Student: The target is a nitroreductase from Actinomycetota.

Target sequence: MNETLPAAESHESTASAGPAGPAEAAGSAAPGAAAHYRAPGAFTRKVFNRLVAALTRRGVSVLGSRVLEVRGRTSGEPRRTPVNLLVLDGREYLVSPRGHGQWVRNVRAADGELYLLLGRSRAHYRATELVDEEKVQVLRAYLKRWKAEVGVFFGGVGPDSSDEELAAIAPRHPAFVLERTN

Starting binder sequence: QTAQEKILDAFKETYEEVKEEAKSLGGALYKMAKKIIKLFRKAIKEIAKADDKEAMKVMYSFLEKLIQLIKEND

Predicted complex (target, then binder):
Amino acid sequence: MNETLPAAESHESTASAGPAGPAEAAGSAAPGAAAHYRAPGAFTRKVFNRLVAALTRRGVSVLGSRVLEVRGRTSGEPRRTPVNLLVLDGREYLVSPRGHGQWVRNVRAADGELYLLLGRSRAHYRATELVDEEKVQVLRAYLKRWKAEVGVFFGGVGPDSSDEELAAIAPRHPAFVLERTN
Amino acid sequence: QTAQEKILDAFKETYEEVKEEAKSLGGALYKMAKKIIKLFRKAIKEIAKADDKEAMKVMYSFLEKLIQLIKEND
């Protein structure tokens, strides 16, 4: 099944409901009807994500926004998901804030072969997964750039957290270094 | 298309989506949508008369304003 990157998954406001709610699942809100919003912050996050998506589709990257395209490991079909391309010390990285989800599993199954899309550009990369000790400064930089968007997935760990705190969460957050191949 | 033109088109598209969605909102959500609509109108006017570099600056400033609203309304 496609991994949905919910535009408003920063859910500190929207997650205040009890566990039984039919909750707006990650990005699967009912089409064509007025959306039900739980809080003004969640509405604003949805607007933010829509604007970033509109910019990315037109070839304007916001702090590294891209669309990841990778072969689905079961279907064989291209799967697309928004990601943020991190540039740190001249090297390029992807981080999964959600953990070992669908796009991560697909990248592993594709032996690291993926594309990053921006407007009409479709750039081919080979991804190599980082070991946990390699992740500390990568996660710090990632959180520094995108904490407002992804911080909820890191459980209170942020860009100012100690190396030890970042190391402790590293196993939950896959990261890849990318090499451009075309 | 120039970067300015791409930014302007993306802002106009999203602005119209927010305006349409706001028609079915009430209470605090409606108040937030109106605030965002006002921010969009100001940004669109600034982008429309900007060059590429200035349009990029307005874009990032607008996105930071949205982030601040998210923080204030958690």
């Amino acid at each position: 099944m496609n991994e949905t990157l919910p535009a408003a998954e920063s859910h500190e406001s929207t997650a205040s409901a009890g566990p039984a709610g039919p909750a707006e699942a990650a990005g699967s809100a009912a089409p064509g009807a007025a959306a039900h919003y739980r809080a003004p912050g969640a509405f604003t996050r949805k607007v933010f994500n829509r604007l970033v998506a509109a910019l990315t589709r037109r070839g304007v990257s916001v702090l590294g926004s891209r669309v990841l395209e990778v072969r689905g490991r079961t279907s064989g079909e291209p799967r697309r998901t928004p990601v943020n391309l991190l540039v740190l010390d001249g090297r390029e990285y992807l981080v999964s804030p959600r953990g070992h989800g669908q796009w991560v599993r697909n990248v592993r199954a594709a032996d690291g072969e993926l594309y990053l899309l921006l407007g009409r550009s479709r750039a081919h990369y080979r991804a190599t997964e980082l070991v946990d000790e390699e992740k500390v400064q990568v996660l710090r930089a990632y959180l520094k750039r995108w904490k407002a968007e992804v911080g909820v997935f890191f459980g209170g760990v942020g860009p100012d957290s100690s190396d030890e705190e970042l190391a402790a969460i590293a196993p939950r957050h896959p990261a890849f270094v990318l090499e451009r191949t075309n | 298309q120039t970067a300015q033109e791409k930014i302007l088109d993306a802002f106009k598209e999203t602005y119209e989506e927010v305006k349409e969605e706001a028609k079915s909102l009430g209470g605090a959500l409606y108040k937030m949508a109106k605030k965002i609509i006002k921010l969009f109108r100001k940004a669109i006017k600034e982008i429309a008369k900007a060059d590429d570099k200035e349009a990029m600056k307005v874009m990032y400033s607008f996105l930071e304003k949205l982030i601040q609203l998210i923080k204030e309304n958690d």

Every structure and outcome here is a prediction, and none rests on a binding measurement.

Take p.Phe40Leu with p.Ile67Met. The binder's Phe40 rests on target Val47 and Leu51, and its Ile67 on target Phe48 and Ala148. Which way does binding move?

Tutor: Neither way, as predicted, so the starting design remains the baseline. Met67 keeps isoleucine's partners, while the shorter Leu40 makes no steady contact. The ring at 40 seems dispensable here.

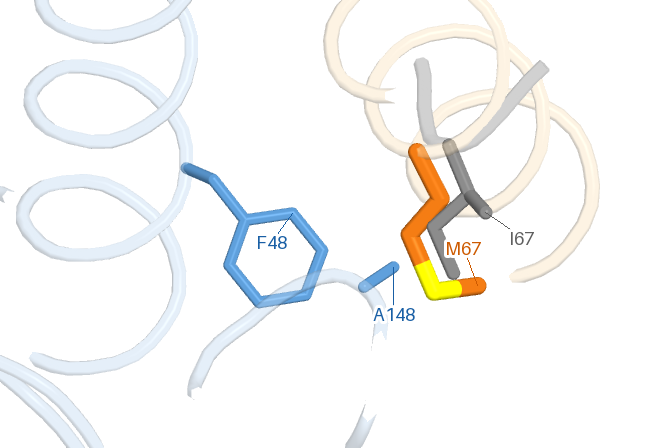
The p.Ile67Met change beside target Phe48 and Ala148, with the old side chain gray, the new one orange and target residues blue. Each close-up shows one of several predicted models, with close polar atoms joined by dashes; some don't hold up in repeat predictions, and the text doesn't count them.

Student: Binder Leu25 touches target Tyr37 and Phe43, and Tyr60 lies against target Leu63, hydrogen bonding to its backbone. Would a variant with p.Leu25Val and p.Tyr60Thr lose grip?

Tutor: No, its modelled grip stays about the same, and so does the baseline. Neither smaller residue holds a steady contact, though binder Thr14 picks up target Arg50. The lost contacts may contribute little.

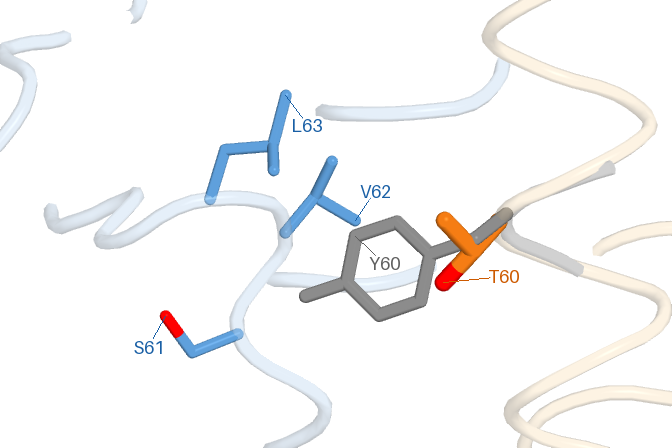
The p.Tyr60Thr change near target Ser61, Val62 and Leu63.

Student: Tell me if p.Glu13Tyr, p.Val18Ile and p.Leu66Met compromise binding. Glu13 forms salt bridges with target Arg57 and Arg58, Val18 meets target Val47, and Leu66 meets target Thr44 and Phe48.

Tutor: No, predicted binding is intact, with no gain to carry forward. Tyr13 only grazes the arginines, Ile18 keeps Val47, and Met66 adds Val47 to leucine's partners. Either the salt bridges matter little or the extra packing offsets their loss.

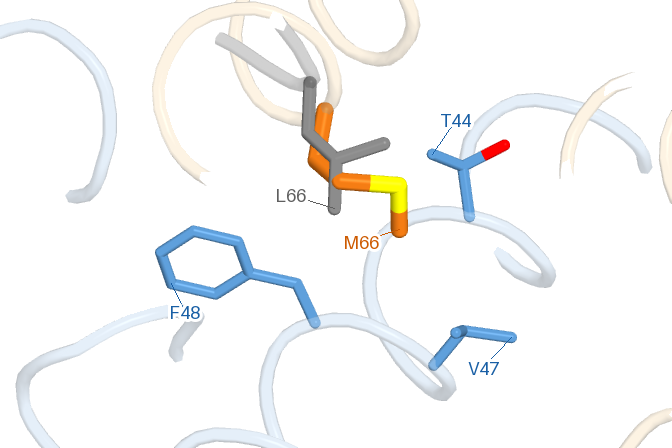
The p.Leu66Met change with target Thr44, Val47 and Phe48.

Student: Ile36 sits against target Phe43, Thr44 and Val47, and Asp74 brushes target Arg45. Weaker or stronger: the binder with p.Ile36Met and p.Asp74Glu?

Tutor: Neither, by prediction, and the baseline stands. Met36 covers the same patch, and the longer Glu74 forms a salt bridge with Arg45. An ion pair at a chain end probably earns little, since water competes for both charges.

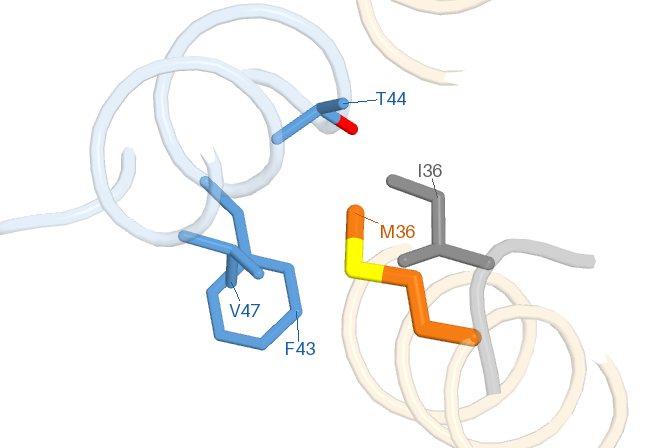
The p.Ile36Met change with target Phe43, Thr44 and Val47.

Student: With p.Lys6Leu, p.Ala10Val and p.Leu25Met, is binding tightened or loosened? On the target, Lys6 touches Arg58 and Val60, Ala10 touches Ala54 and Leu55, and Leu25 touches Tyr37 and Phe43.

Tutor: Seemingly neither in the model, so none is kept. Leu6 retains lysine's partners, Val10 adds Arg58, and Met25 holds only Phe43. Nearby, binder Ile7 loses target Leu55 and Glu13 loses target Arg57, so gains and losses may cancel.

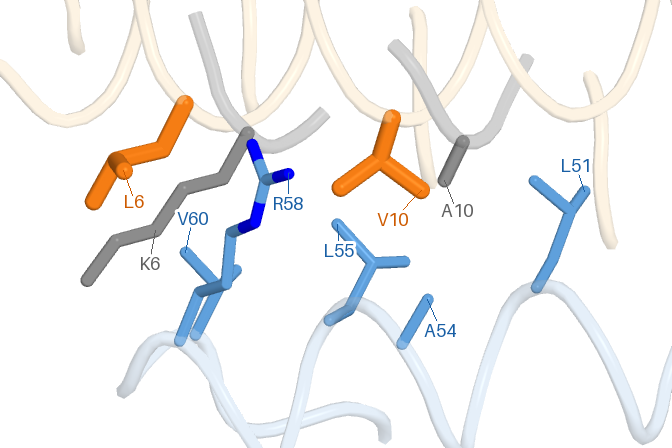
The p.Ala10Val and p.Lys6Leu changes among target Leu51, Ala54, Leu55, Arg58 and Val60.

Student: For p.Leu66Ile with p.Ile70Val, is there any shift in binding? Leu66 lies on target Thr44 and Phe48, and Ile70 on target Thr44 and Arg45.

Tutor: No shift is predicted, and the baseline holds. Ile66 lets go of Thr44 but keeps Phe48, while Val70 keeps both partners. This end of the third helix appears to accept modest reshaping of its hydrophobic side chains.

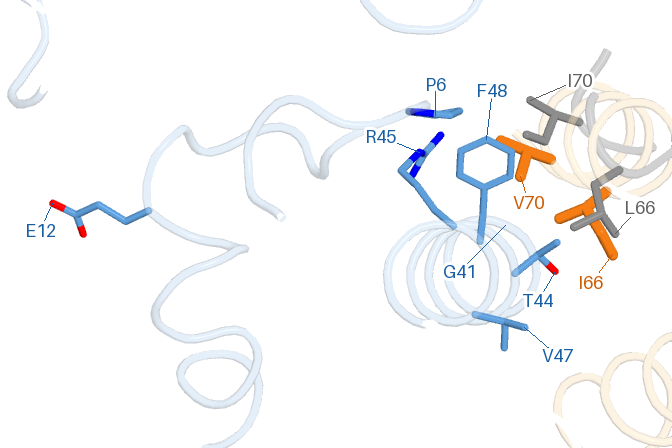
The p.Ile70Val and p.Leu66Ile changes near target Thr44, Arg45, Val47 and Phe48.

Student: Would p.Lys6Leu with p.Val18Ala cost the binder grip? Lys6 contacts target Arg58 and Val60, and Val18 contacts target Val47.

Tutor: No, the computed grip is much the same, leaving the baseline in place. Leu6 keeps both partners, and binder Ala10 gains target Arg58. Ala18 hardly reaches Val47, and binder Ile36 and Phe40 also lose packing, which could mask a benefit from leucine.

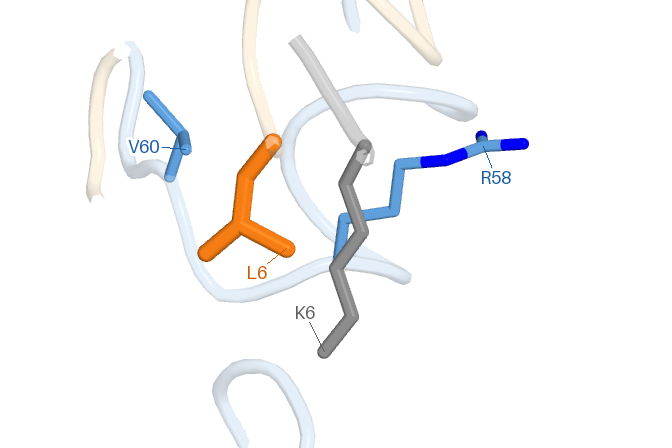
The p.Lys6Leu change beside target Arg58 and Val60.

Student: Do p.Lys6Phe, p.Ala10Asp and p.Leu66Asp compromise binding? On the target, Lys6 meets Arg58 and Val60, Ala10 meets Ala54 and Leu55, and Leu66 meets Thr44 and Phe48.

Tutor: Yes, predicted binding is severely compromised, and the variant is dropped. It has no reliable placement on the target, so there are no new contacts to read. Aspartates facing hydrophobic surfaces would shed water without finding compensating partners, a plausible cause, although Phe6 could share the blame.

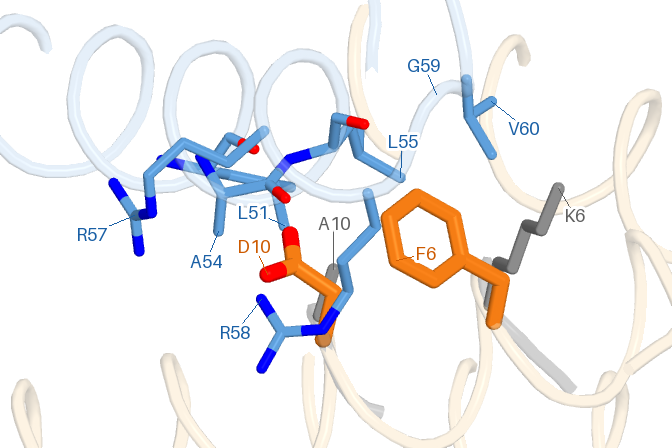
The p.Ala10Asp and p.Lys6Phe changes, laid onto the baseline's pose, near target Ala54, Leu55, Arg58 and Val60.

Student: Gln1 has no steady partner, Asp9 leans on target Arg58, and Asp74 skims target Arg45. Weaker or stronger with p.Gln1Pro, p.Asp9Glu and p.Asp74Asn?

Tutor: Neither, the model says, so the starting design is still the baseline. Pro1 stays clear of the target, Glu9 keeps Arg58, and Asn74 just brushes target Gly41. Changes at the termini and an exchange of acids probably alter too little to register.

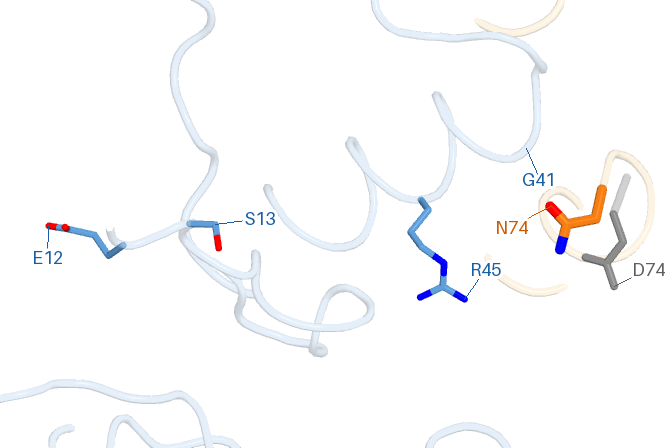
The p.Asp74Asn change near target Gly41 and Arg45.

Student: Do p.Lys6Leu, p.Thr14Val and p.Asp74Asn tighten or loosen binding? Lys6 rests on target Arg58 and Val60, Thr14 on target Leu51, and Asp74 scarcely meets target Arg45.

Tutor: They tighten it, by the look of the prediction, and this variant becomes the baseline. Val14 touches target Arg50 as well as Leu51, Leu6 keeps its partners, Ala10 gains Arg58, and Asn74 remains marginal. Valine replaces threonine's hydroxyl with a methyl, which should suit Leu51, and leucine removes a positive charge beside Arg58. The changes at 6 and 74 have appeared in neutral variants, which hints at Val14 without isolating it.

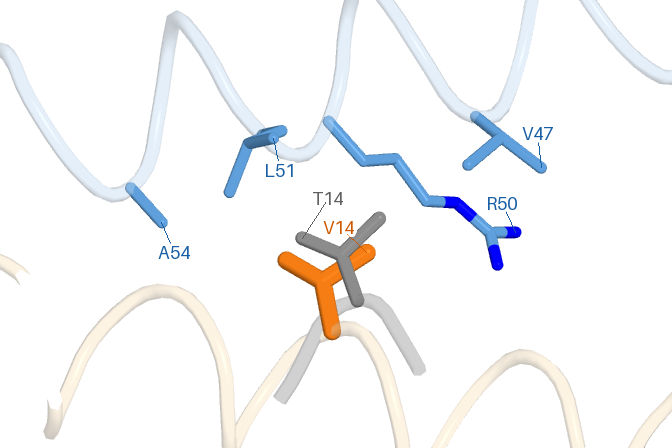
The p.Thr14Val change among target Val47, Arg50, Leu51 and Ala54.

Student: Which direction does binding take with p.Leu6Lys and p.Lys35Ile? Leu6 lies against target Arg58 and Val60, while Lys35 has no steady target contact.

Tutor: Downward: predicted binding deteriorates, so the baseline keeps Leu6 and Lys35. Lys6 reaches the same partners, but Ala10 loses Arg58, and Ile35 finds no partner. Restoring a positive charge beside arginine may hurt. Since leucine brought no clear gain in some earlier variants, though, its value may depend on context, or Ile35 may be responsible.

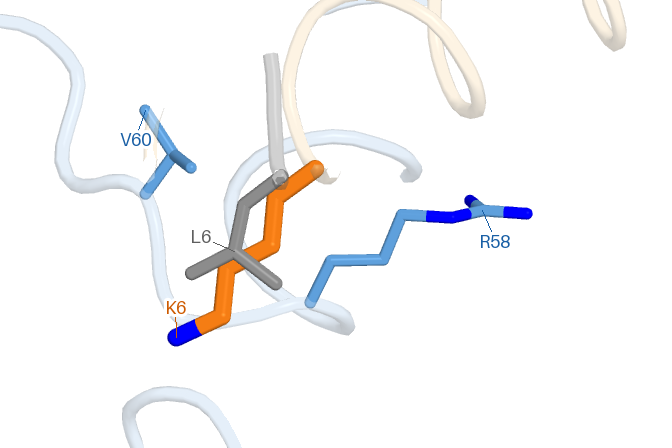
The p.Leu6Lys change beside target Arg58 and Val60.

Student: Ala28 grazes target Pro40, and the binder's Leu63 contacts target Phe48, Leu51 and Val62. Would it lose grip with p.Ala28Pro and p.Leu63Phe?

Tutor: No, its grip is predicted to tighten, making this the new baseline. Phe63 keeps leucine's partners and extends to target Val52 and Leu55, so the larger ring likely fills this hydrophobic patch more completely. Pro28 still only grazes Pro40, but proline can steady the start of a helix and may contribute too.

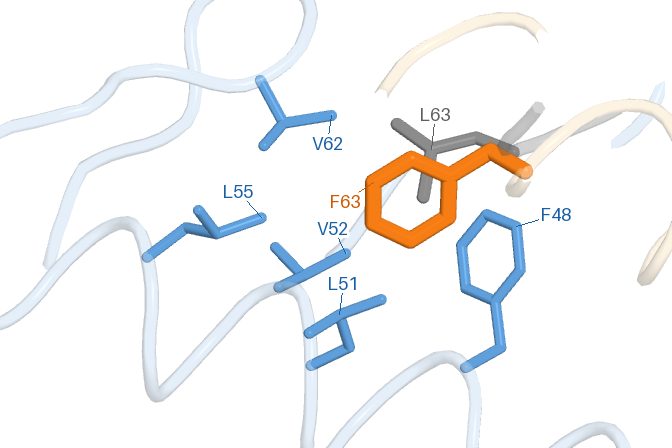
The p.Leu63Phe change among target Phe48, Leu51, Val52, Leu55 and Val62.

Student: Tell me whether p.Leu29Phe with p.Ala33Lys compromises binding. Leu29 now touches target Arg38 and Pro40, and Ala33 touches target Phe43.

Tutor: No, binding is expected to stay intact, but the baseline is not displaced. Phe29 lies on target Tyr37, Ala39 and Pro40, while Lys33 has no steady contact. Binder Asp9 and Glu17 gain salt bridges to target Arg58 and Arg50, respectively, so again new ion pairs come without a net benefit.

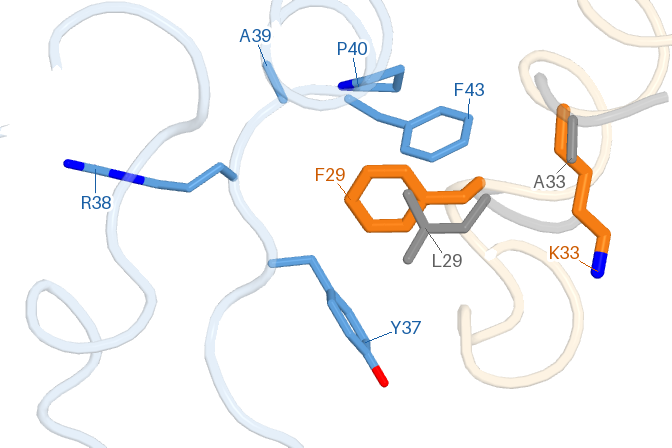
The p.Leu29Phe and p.Ala33Lys changes near target Tyr37, Arg38, Ala39, Pro40 and Phe43.

Student: Phe11 rests on target Leu51, Glu13 pairs with target Arg57 and Arg58, and Leu69 hardly reaches target Thr44. Weaker or stronger with p.Phe11Trp, p.Glu13Asp and p.Leu69Ile?

Tutor: Weaker, as modelled, so these are set aside. Trp11 adds target Leu55, Asp13 pairs only with Arg58, and Ile69 settles on Thr44. Meanwhile binder Leu6 loses Arg58, and Ile7 loses target Leu55 and Val60. The bulky tryptophan may be prying the first helix away. The lost salt bridge is a less convincing cause, since the Tyr13 variant managed without it.

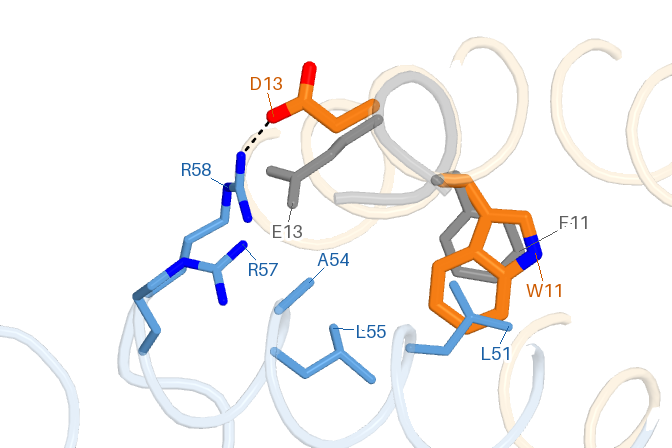
The p.Glu13Asp and p.Phe11Trp changes near target Leu51, Leu55, Arg57 and Arg58.

Student: Met56 brushes target Val60, and Ile70 sits on target Thr44 and Arg45. With p.Met56Phe and p.Ile70Leu, is binding tightened or loosened?

Tutor: Seemingly neither, according to the prediction, and the baseline carries on. Phe56 makes fuller contact with Val60, and Leu70 adds target Gly41. The contacts don't explain why this extra packing brings no gain.

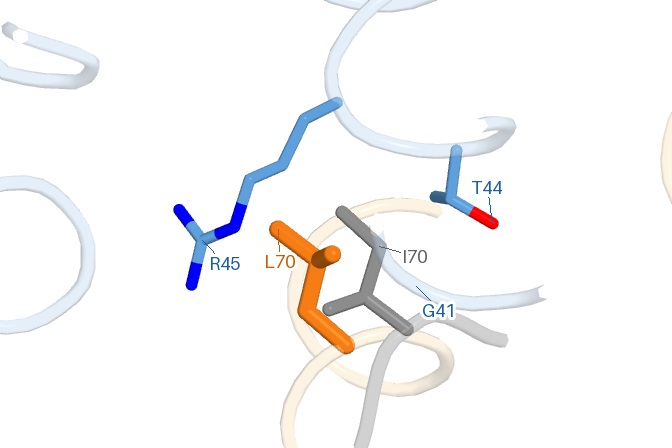
The p.Ile70Leu change with target Gly41, Thr44 and Arg45.

Student: Which way does binding go with p.Phe40Val, p.Met56Trp and p.Phe63Lys? On the target, Phe40 touches Val47 and Leu51, Met56 grazes Val60, and Phe63 spans Phe48, Leu51, Val52, Leu55 and Val62.

Tutor: Steeply downward in the prediction, so the baseline stays. Lys63 retains only Phe48, Val40 has no steady contact, and Trp56 lies on Val60. Binder Tyr60 also loses its hydrogen bond to the target's backbone. A charge in the hydrophobic patch is the likeliest cause, given that Leu40 and Phe56 were tolerated, although the changes are not separated.

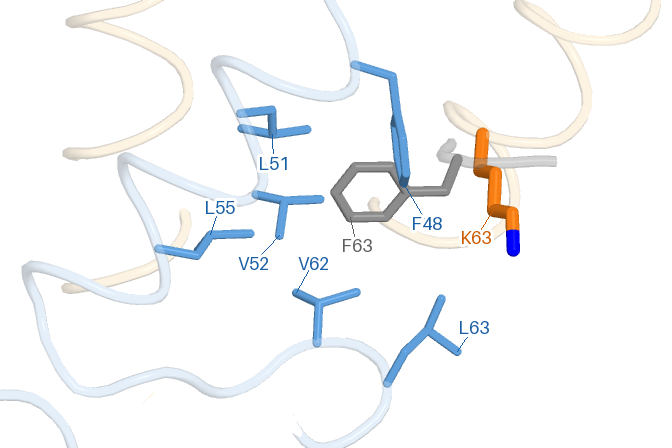
The p.Phe63Lys change near target Phe48, Leu51, Val52, Leu55 and Val62.

Student: Which design is best overall?

Tutor: The one carrying p.Lys6Leu, p.Thr14Val, p.Ala28Pro, p.Leu63Phe and p.Asp74Asn. It is predicted to bind far better than the starting design, with a confidently modelled interface.

Final binder sequence: QTAQELILDAFKEVYEEVKEEAKSLGGPLYKMAKKIIKLFRKAIKEIAKADDKEAMKVMYSFFEKLIQLIKENN

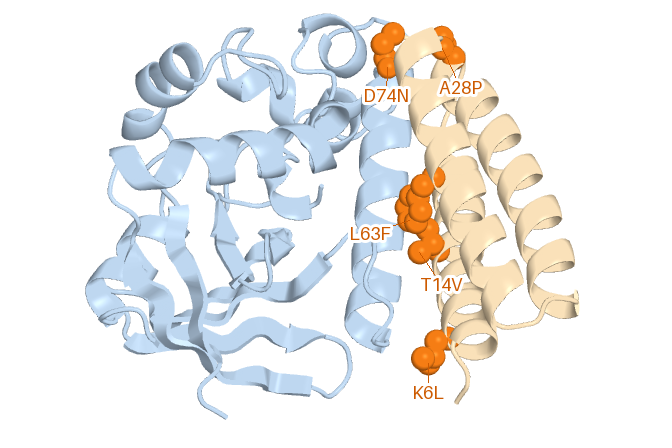
The whole final complex, with the target pale blue, the binder pale orange and side chains that differ from the start as orange spheres.

Student: What does this target want from a binder?

Tutor: The predictions favor close hydrophobic cover of target Phe48, Leu51, Val52, Leu55 and Val62. On the binder, that means phenylalanine at 63, valine at 14, and leucine at 6 beside target Arg58 and Val60, though each arrived with other changes. Ile7, a small residue at 10, Phe11 and Met59 complete that surface, while hydrophobic side chains at 36, 66 and 70 cover the region around target Thr44, with some freedom of shape.

Binder Glu13 and Glu21 complement the target's basic residues, but added salt bridges bring no evident gain. The predictions argue against charges at binder positions 10, 63 and 66 and, more tentatively, against lysine at 6 or tryptophan at 11.